# Designing a minibinder against SecB

The target is SecB from Rhodospirillum rubrum, a chaperone of bacterial protein export. The site combines a strand-and-loop patch with neighbouring helices that carry both charged and hydrophobic side chains.

Target sequence: MSDETATPGADQAPLIINGQYIKDLSFEVPNAPRIFAELDGQPEVPINVDVTATPVGERFFEVSLKFRIEGRIKGKVAFIAELDYCAVATVNLPDEHIHPVLLIEVPRLMFPFARNILADLTRDGGFLPLMIQPLDFAAMYRNRVQAAQSQAAAENAAAN

The starting binder has 64 residues, forming an N-terminal loop and two helices: RPLFFKSEERAKRNKRKVEAALAEVRAKEPKSPREREEKEEYIEIYEAQILLVQAEIDEFRRRQ

The predicted pose of the binder on its target:
């Protein structure tokens, strides 16, 4: 099997993560302190995750990994956390690979850091640390097709 | 949602390159079960990419 699509070296690594940073972060415990009497309940933690990429230079992109998490105990809101975790990446790959690398591979590399931030937030909020399960970013990439198709169908119906 | 491509022309060029890459992958005969799995994975990603890039092309046209 031949795989020479990339030319790694000192001057042109195929993917460089130039930096990572928290772009936005919020955390609320709207039912404190009474919610802390309810911690013997099983938590429900619906998680919304979104990935976007925006060019910030010719081969420079900002990748945003956004989380919105709402923890619930016995039907009550325990906490609400929102995180926009970002990386700047340089992509020295053929054009056909840039989009999926930014929306699959880069978020995969960012995820452990975002997971740790969210675990620390929930722990500091008085709860057991939330340990998010690994995400399948390739599946998320494919699922964006369904969202785009649903939006296109809605727009076509409105136009008719 | 912010657009990934700087222009409609760049998005169209990317789509053409992905379509060419997809055709090449489809034409290759896998020599092992591992190569077959890799081929299927590439096809799925390229097919998704083509549709996502097309959605952006459509958005550029809508914003004109």
């Amino acid at each position: 099997m031949s795989d020479e699509t990339a030319t790694p070296g000192a001057d042109q690594a195929p993917l460089i993560i130039n930096g990572q940073y928290i772009k936005d972060l919020s955390f609320e415990v709207p039912n404190a302190p009474r919610i802390f009497a309810e911690l013997d309940g099983q938590p429900e933690v619906p998680i919304n995750v979104d990935v976007t990429a925006t060019p910030v230079g010719e081969r420079f992109f900002e990748v945003s990994l956004k989380f919105r998490i709402e923890g619930r105990i016995k039907g009550k809101v325990a906490f609400i956390a929102e995180l926009d975790y970002c990386a700047v990446a340089t992509v020295n790959l053929p054009d056909e690979h840039i989009h999926p690398v930014l929306l699959i591979e880069v978020p995969r590399l960012m995820f452990p850091f975002a997971r740790n931030i969210l675990a620390d937030l929930t722990r500091d909020g008085g709860f057991l640390p939330l340990m998010i399960q690994p995400l399948d970013f390739a599946a998320m990439y494919r699922n964006r097709v369904q969202a785009a198709q649903s939006q296109a169908a809605a727009e076509n119906a409105a136009a008719n | 949602r912010p657009l990934f491509f700087k222009s409609e022309e760049r998005a169209k060029r990317n789509k053409r390159k992905v379509e060419a890459a997809l055709a090449e992958v489809r034409a290759k005969e896998p020599k092992s079960p591992r190569e077959r799995e890799e081929k299927e994975e590439y096809i799925e990603i390229y097919e998704a990419q083509i549709l996502l890039v097309q959605a952006e092309i459509d958005e550029f046209r809508r914003r004109q």

None of these binders has been made or assayed; all structures and binding effects are predictions. Each trial alters the binder and is compared with the parent sequence, the best design up to that point.

## Trial 1

Would you expect Leu3 to Pro to destabilise the complex?

Result: Yes, it is likely destabilised. Leu3, in the binder's loop, has no persistent contact, and proline only grazes the target's Pro55. Proline may restrict the backbone unfavourably, but the contacts do not explain the loss.

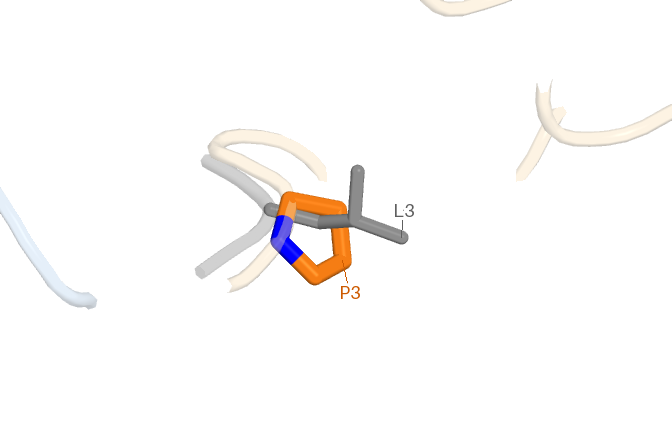
Leu3 to Pro, with the old side chain gray and the new one orange; target residues, blue in the close-ups, are too distant to appear here. Each close-up shows one of several predicted models, with close polar atoms joined by dashes; some don't hold up in repeat predictions, and the text doesn't count them.

## Trial 2

Should Ile43 to Glu, Glu44 to Gln and Tyr46 to Lys, together in helix 2, be avoided?

Result: No, they boost predicted binding. Tyr46 rests against the target's His97, whereas lysine hydrogen-bonds to both His97 and the Glu96 backbone. Position 43 stays off the interface, and position 44 still skims the target's Arg142. The hydrogen bonds may help, though no substitution is isolated. All three enter the parent sequence.

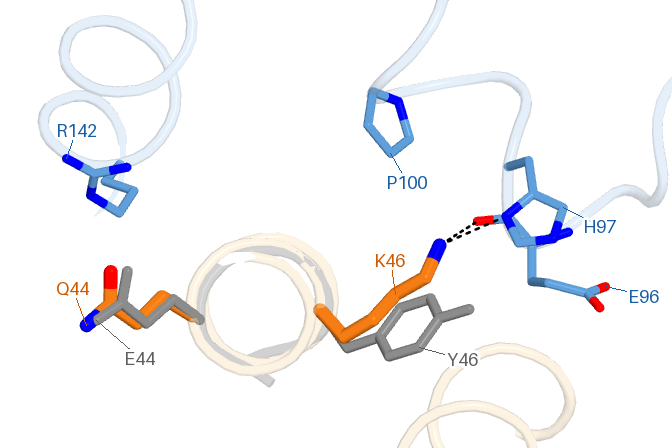
Tyr46 to Lys and Glu44 to Gln, with target Glu96, His97 and Arg142.

## Trial 3

Is the variant with Val18 to Leu, Gln44 to Met and Glu59 to Thr a stronger binder?

Result: No, it is predicted to be much weaker, and cannot be placed reliably on the target. In the parent, Val18 in helix 1 meets the target's Glu96, Gln44 brushes its Arg142, and the binder's Glu59 has no steady partner. The cause remains unclear.

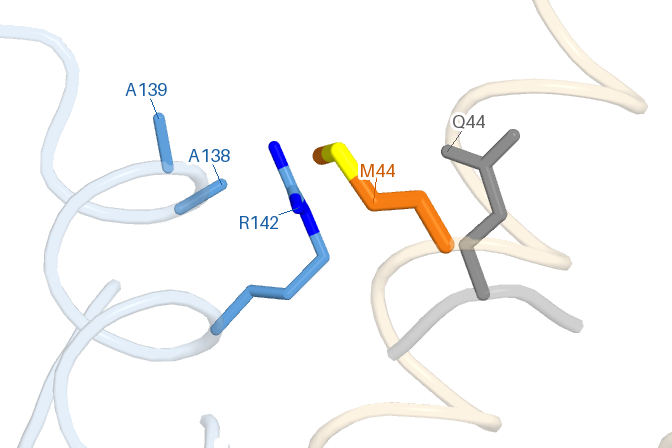
Gln44 to Met, with target Ala138, Ala139 and Arg142.

## Trial 4

Predict the direction in which Lys17 to Arg shifts affinity.

Result: Neither direction; affinity is likely about unchanged. This helix 1 residue trades a salt bridge with the target's Asp95 for one with Glu96. Either positive side chain seems to suit the acidic pair. The parent keeps lysine.

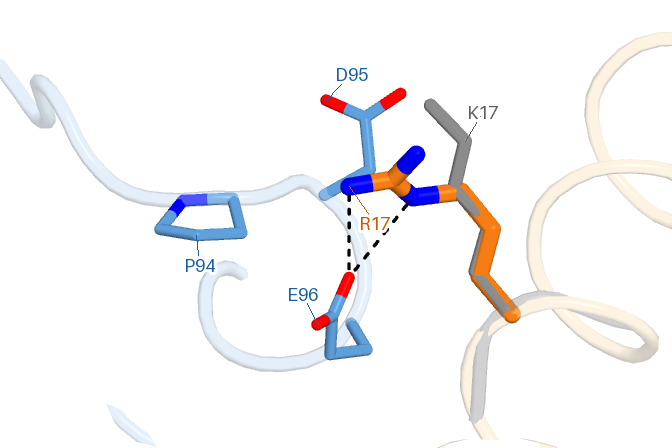
Lys17 to Arg, with target Asp95 and Glu96.

## Trial 5

Would you expect Gln49 to Thr with Leu51 to Phe to destabilise the complex?

Result: Yes, it is likely destabilised. In helix 2, Gln49 hydrogen-bonds to the target's Glu96 backbone and lies against Pro100 and Tyr141; threonine instead hydrogen-bonds to Tyr141. Phe51 retains leucine's contact with the target's Val145 and adds Ala148. The binder's Asn14 and Lys17 also lose their polar links to Asp95. This trial alone cannot assign blame.

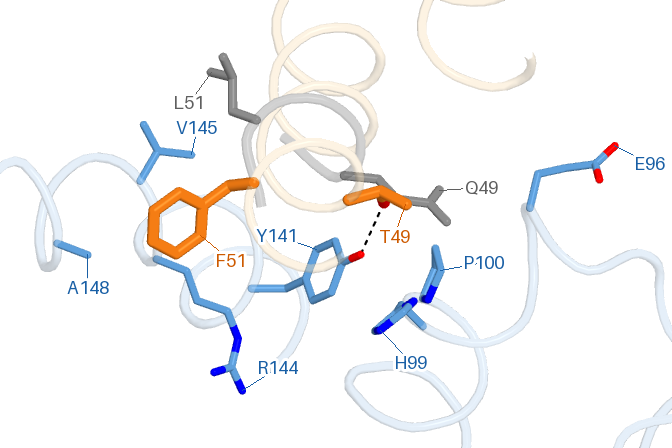
Gln49 to Thr and Leu51 to Phe, with target Glu96, Tyr141, Val145 and Ala148.

## Trial 6

Should Phe4 to Thr with Glu41 to His be avoided?

Result: Yes, predicted binding drops sharply, leaving no dependable docking arrangement. Phe4, in the loop, sits among the target's Ala53, Phe61, His99 and Leu102, while Glu41 in helix 2 only skims its Ala138. Small, polar threonine probably fills that largely hydrophobic pocket poorly, although His41 may contribute.

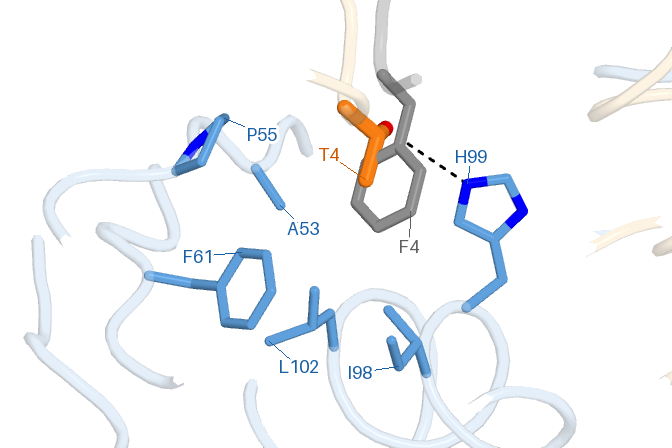
Phe4 to Thr, with target Ala53, Phe61, His99 and Leu102.

## Trial 7

Is the Ile45 to Glu variant a stronger binder?

Result: No, it is predicted to be far weaker, with no trustworthy bound position. Ile45 in helix 2 nestles against the target's Pro100, Ile104, Ala138, Tyr141 and Arg142. This single substitution suggests that the mostly nonpolar patch cannot accommodate a carboxylate, which is costly to remove from water.

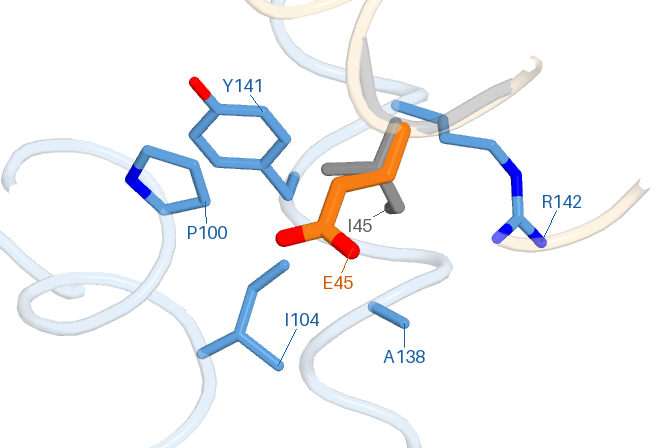
Ile45 to Glu, laid onto the parent's pose, with target Pro100, Ile104 and Tyr141.

## Trial 8

Predict the direction in which Asn14 to Ala with Gln49 to Thr shifts affinity.

Result: Upward; affinity likely rises. In helix 1, Asn14's hydrogen bond to the target's Asp95 backbone gives way to alanine lying against Asp95 and Glu96. Thr49 again replaces glutamine's contacts with a hydrogen bond to the target's Tyr141, and the binder's Phe4 also reaches Ile98 and Leu103.

Thr49 also appears in the weaker variant of trial 5, so its accompanying substitution matters. Alanine, small and helix-favouring, may allow a closer fit. Both join the parent sequence.

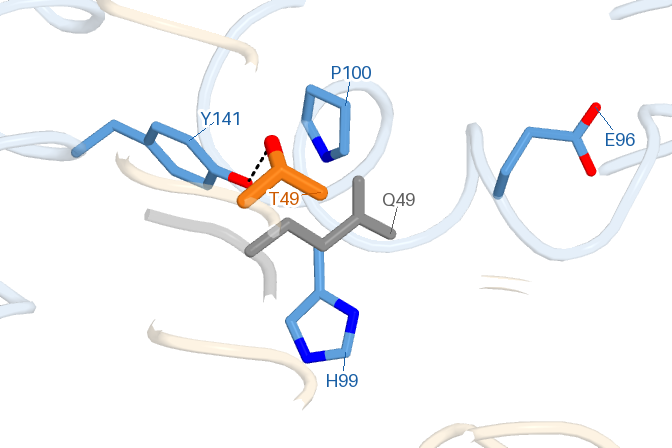
Gln49 to Thr, with target Glu96, Pro100 and Tyr141.

## Trial 9

Would you expect Ala14 to Ser with Thr49 to Asn to destabilise the complex?

Result: Yes, it is likely much less stable. Ser14 keeps alanine's contacts, and both new residues hydrogen-bond to the target's Glu96 backbone. Asn49 touches the target's Pro100 but forfeits the bond to Tyr141. Added hydrogen bonds need not pay, since polar groups must give up water to form them.

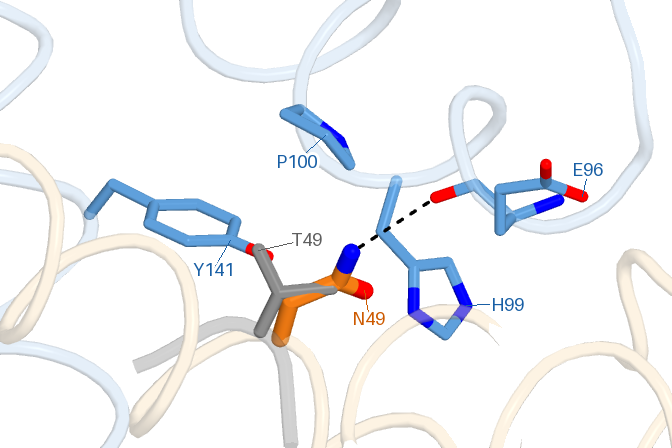
Thr49 to Asn, with target Glu96, Pro100 and Tyr141.

## Trial 10

Should Phe4 to Ile with Lys46 to Glu be avoided?

Result: Not necessarily; the pair is predicted to be neutral. Ile4 keeps the target's Ala53, Phe61, His99 and Leu103 but loses Ile98 and Leu102, suggesting that the pocket accepts an aliphatic hydrophobe. Lys46 only brushes the target's His97 in this parent, so Glu46 has little to lose by making no lasting contact. Neither is retained.

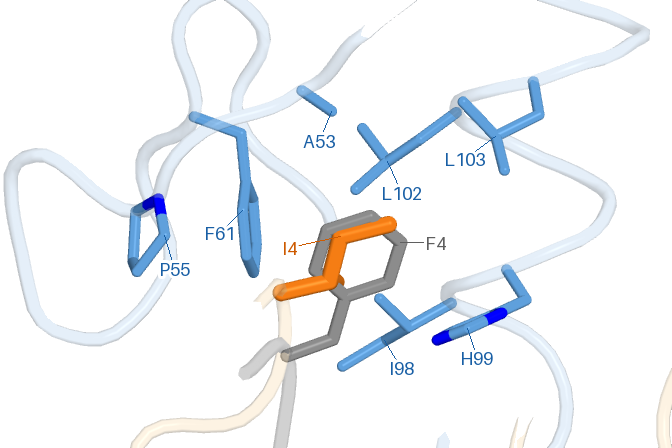
Phe4 to Ile, with target Ala53, Phe61, His99 and Leu103.

## Trial 11

Is the variant with Pro2 to Leu and Glu41 to Ala a stronger binder?

Result: No, it is predicted to be much weaker. Leu2 touches the target's Thr54 just as proline does, and Ala41 loses only a glancing contact with its Ala138. Such small changes explain little; proline's rigidity may help organise the binder's loop.

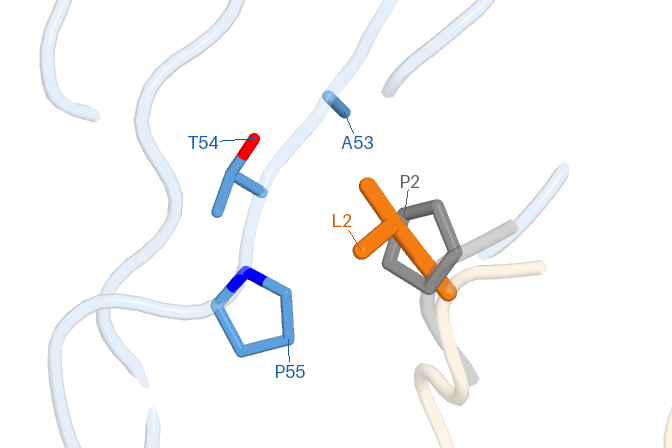
Pro2 to Leu, with target Ala53, Thr54 and Pro55.

## Trial 12

Predict the direction in which Arg10 to Lys with Ile45 to His shifts affinity.

Result: Downward; affinity likely drops steeply. Lys10 in helix 1 preserves the salt bridge to the target's Asp95. His45 keeps the target's Tyr141 but exchanges Ile104 for Pro100. Given trial 7, polarity at position 45 is the likelier cause, though it is not isolated here.

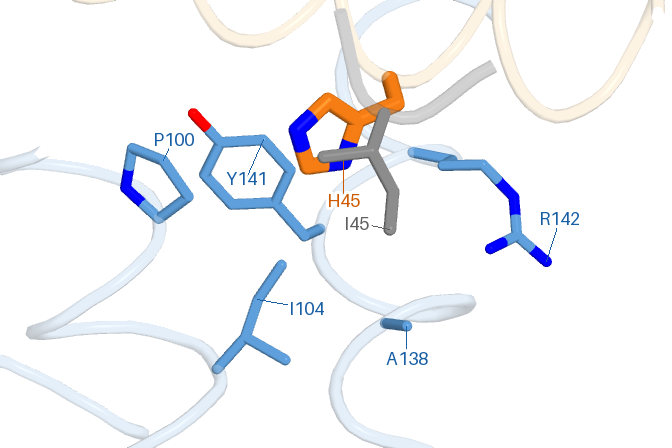
Ile45 to His, with target Pro100, Ile104 and Tyr141.

## Trial 13

Would you expect Pro2 to Ile with Thr49 to Met to destabilise the complex?

Result: Yes, it is likely strongly destabilised. Ile2 only skims the target's Ala53, Thr54 and Pro55, loosening the Thr54 contact. Met49 lies against the target's Pro100 and Tyr141 but lacks threonine's hydrogen-bonding hydroxyl. Either loss could matter.

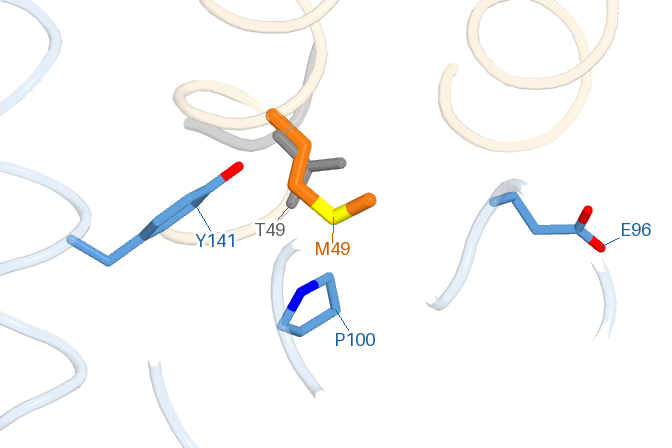
Thr49 to Met, with target Glu96, Pro100 and Tyr141.

## Trial 14

Should Gln44 to Glu be avoided?

Result: Not necessarily; its predicted effect is neutral. Both side chains lie against the target's Arg142, and glutamate adds a salt bridge. Competition from water may offset that gain. The parent keeps glutamine.

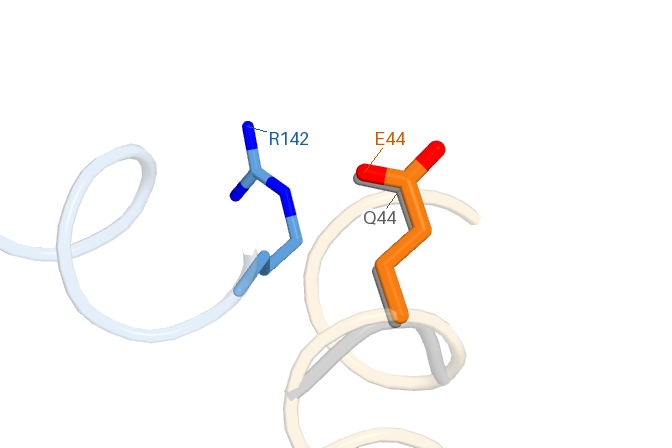
Gln44 to Glu, with target Arg142.

## Trial 15

Is the variant with Leu3 to Val, Thr49 to Ser and Leu52 to Phe a stronger binder?

Result: No, it is predicted to be far weaker. Val3, like leucine, grazes the target's Pro55, and Ser49 preserves the hydrogen bond to its Tyr141. Phe52 in helix 2 keeps the target's Tyr141 and Arg144, loses Val145, and reaches His99 and Leu103. The ring may be too bulky, or threonine's methyl group may be missed; the hydrogen bond alone does not suffice.

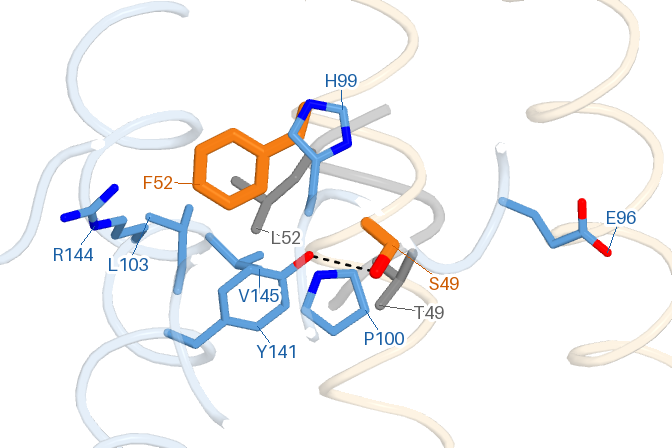
Leu52 to Phe and Thr49 to Ser, with target His99, Leu103, Tyr141 and Val145.

## Trial 16

Predict the direction in which Pro2 to Leu with Phe4 to Glu shifts affinity.

Result: Downward; affinity likely falls a long way. Leu2 still meets the target's Thr54. Glu4 hydrogen-bonds to the target's His99 but abandons the pocket's hydrophobic residues. Charge probably suits this pocket badly, although Leu2 also appears in the much weaker variant of trial 11.

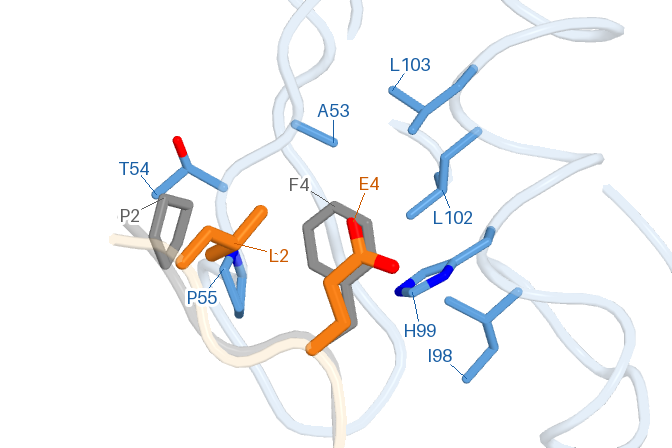
Phe4 to Glu and Pro2 to Leu, with target Thr54, His99 and Leu102.

## Trial 17

Would you expect Glu41 to Lys to destabilise the complex?

Result: No, it is likely stabilised. Glu41 hardly reaches the target's Ala138, whereas lysine lies alongside its Arg142 despite their like charges. The binder's Gln44 gains a hydrogen bond to Arg142, and its Pro2 and Phe4 meet the target's Pro55. A small repositioning may outweigh the repulsion, but the contacts leave this uncertain. Lys41 is retained.

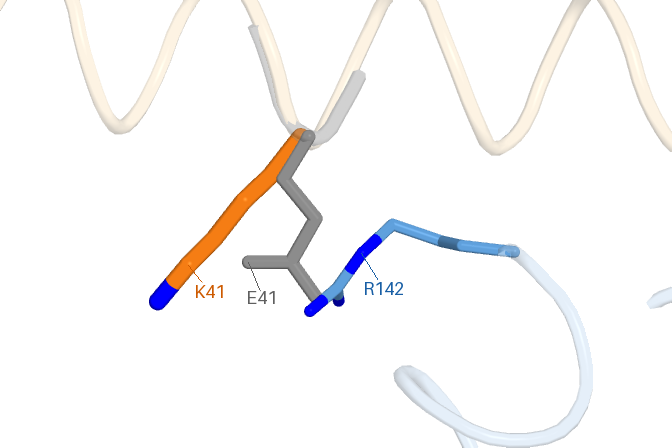
Glu41 to Lys, with the old binder laid onto the new pose, beside target Arg142.

## What SecB wants from a binder

The best design comes from trial 17 and carries Asn14 to Ala, Glu41 to Lys, Ile43 to Glu, Glu44 to Gln, Tyr46 to Lys and Gln49 to Thr. Its predicted binding is far better than the starting binder's, and its interface is confidently modelled.

Final sequence: RPLFFKSEERAKRAKRKVEAALAEVRAKEPKSPREREEKEKYEQIKEATILLVQAEIDEFRRRQ

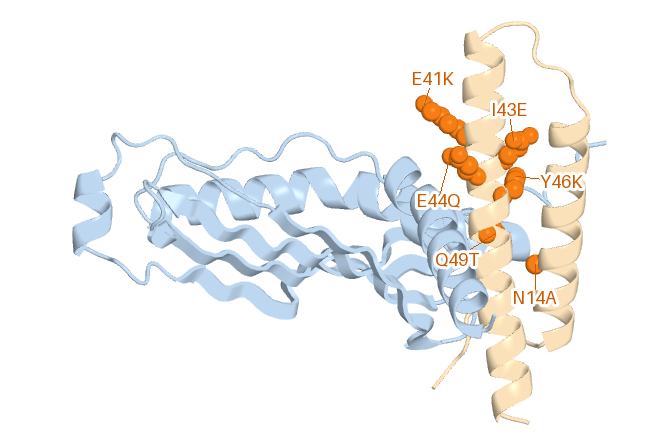
The final complex, with the target pale blue, the binder pale orange and side chains that differ from the start as orange spheres.

The predictions favor two hydrophobic anchors on the binder: phenylalanine or isoleucine at position 4, in the pocket by the target's Ala53, Phe61 and His99, and isoleucine at 45, against its Tyr141. Beside that tyrosine, they favor hydrogen-bonding Thr49 with Leu51 and Leu52.

Facing the target's Asp95 and Glu96, the preferred arrangement is a small Ala14 flanked by Arg10 and either lysine or arginine at 17. Near its Arg142, the predictions favor Lys41 and accept glutamine or glutamate at 44.

They argue against polar or charged residues at either anchor and against proline at 3. Replacing Pro2 or Thr49, or placing phenylalanine at 51 or 52, also looks unfavourable, though these changes are only tried in combination.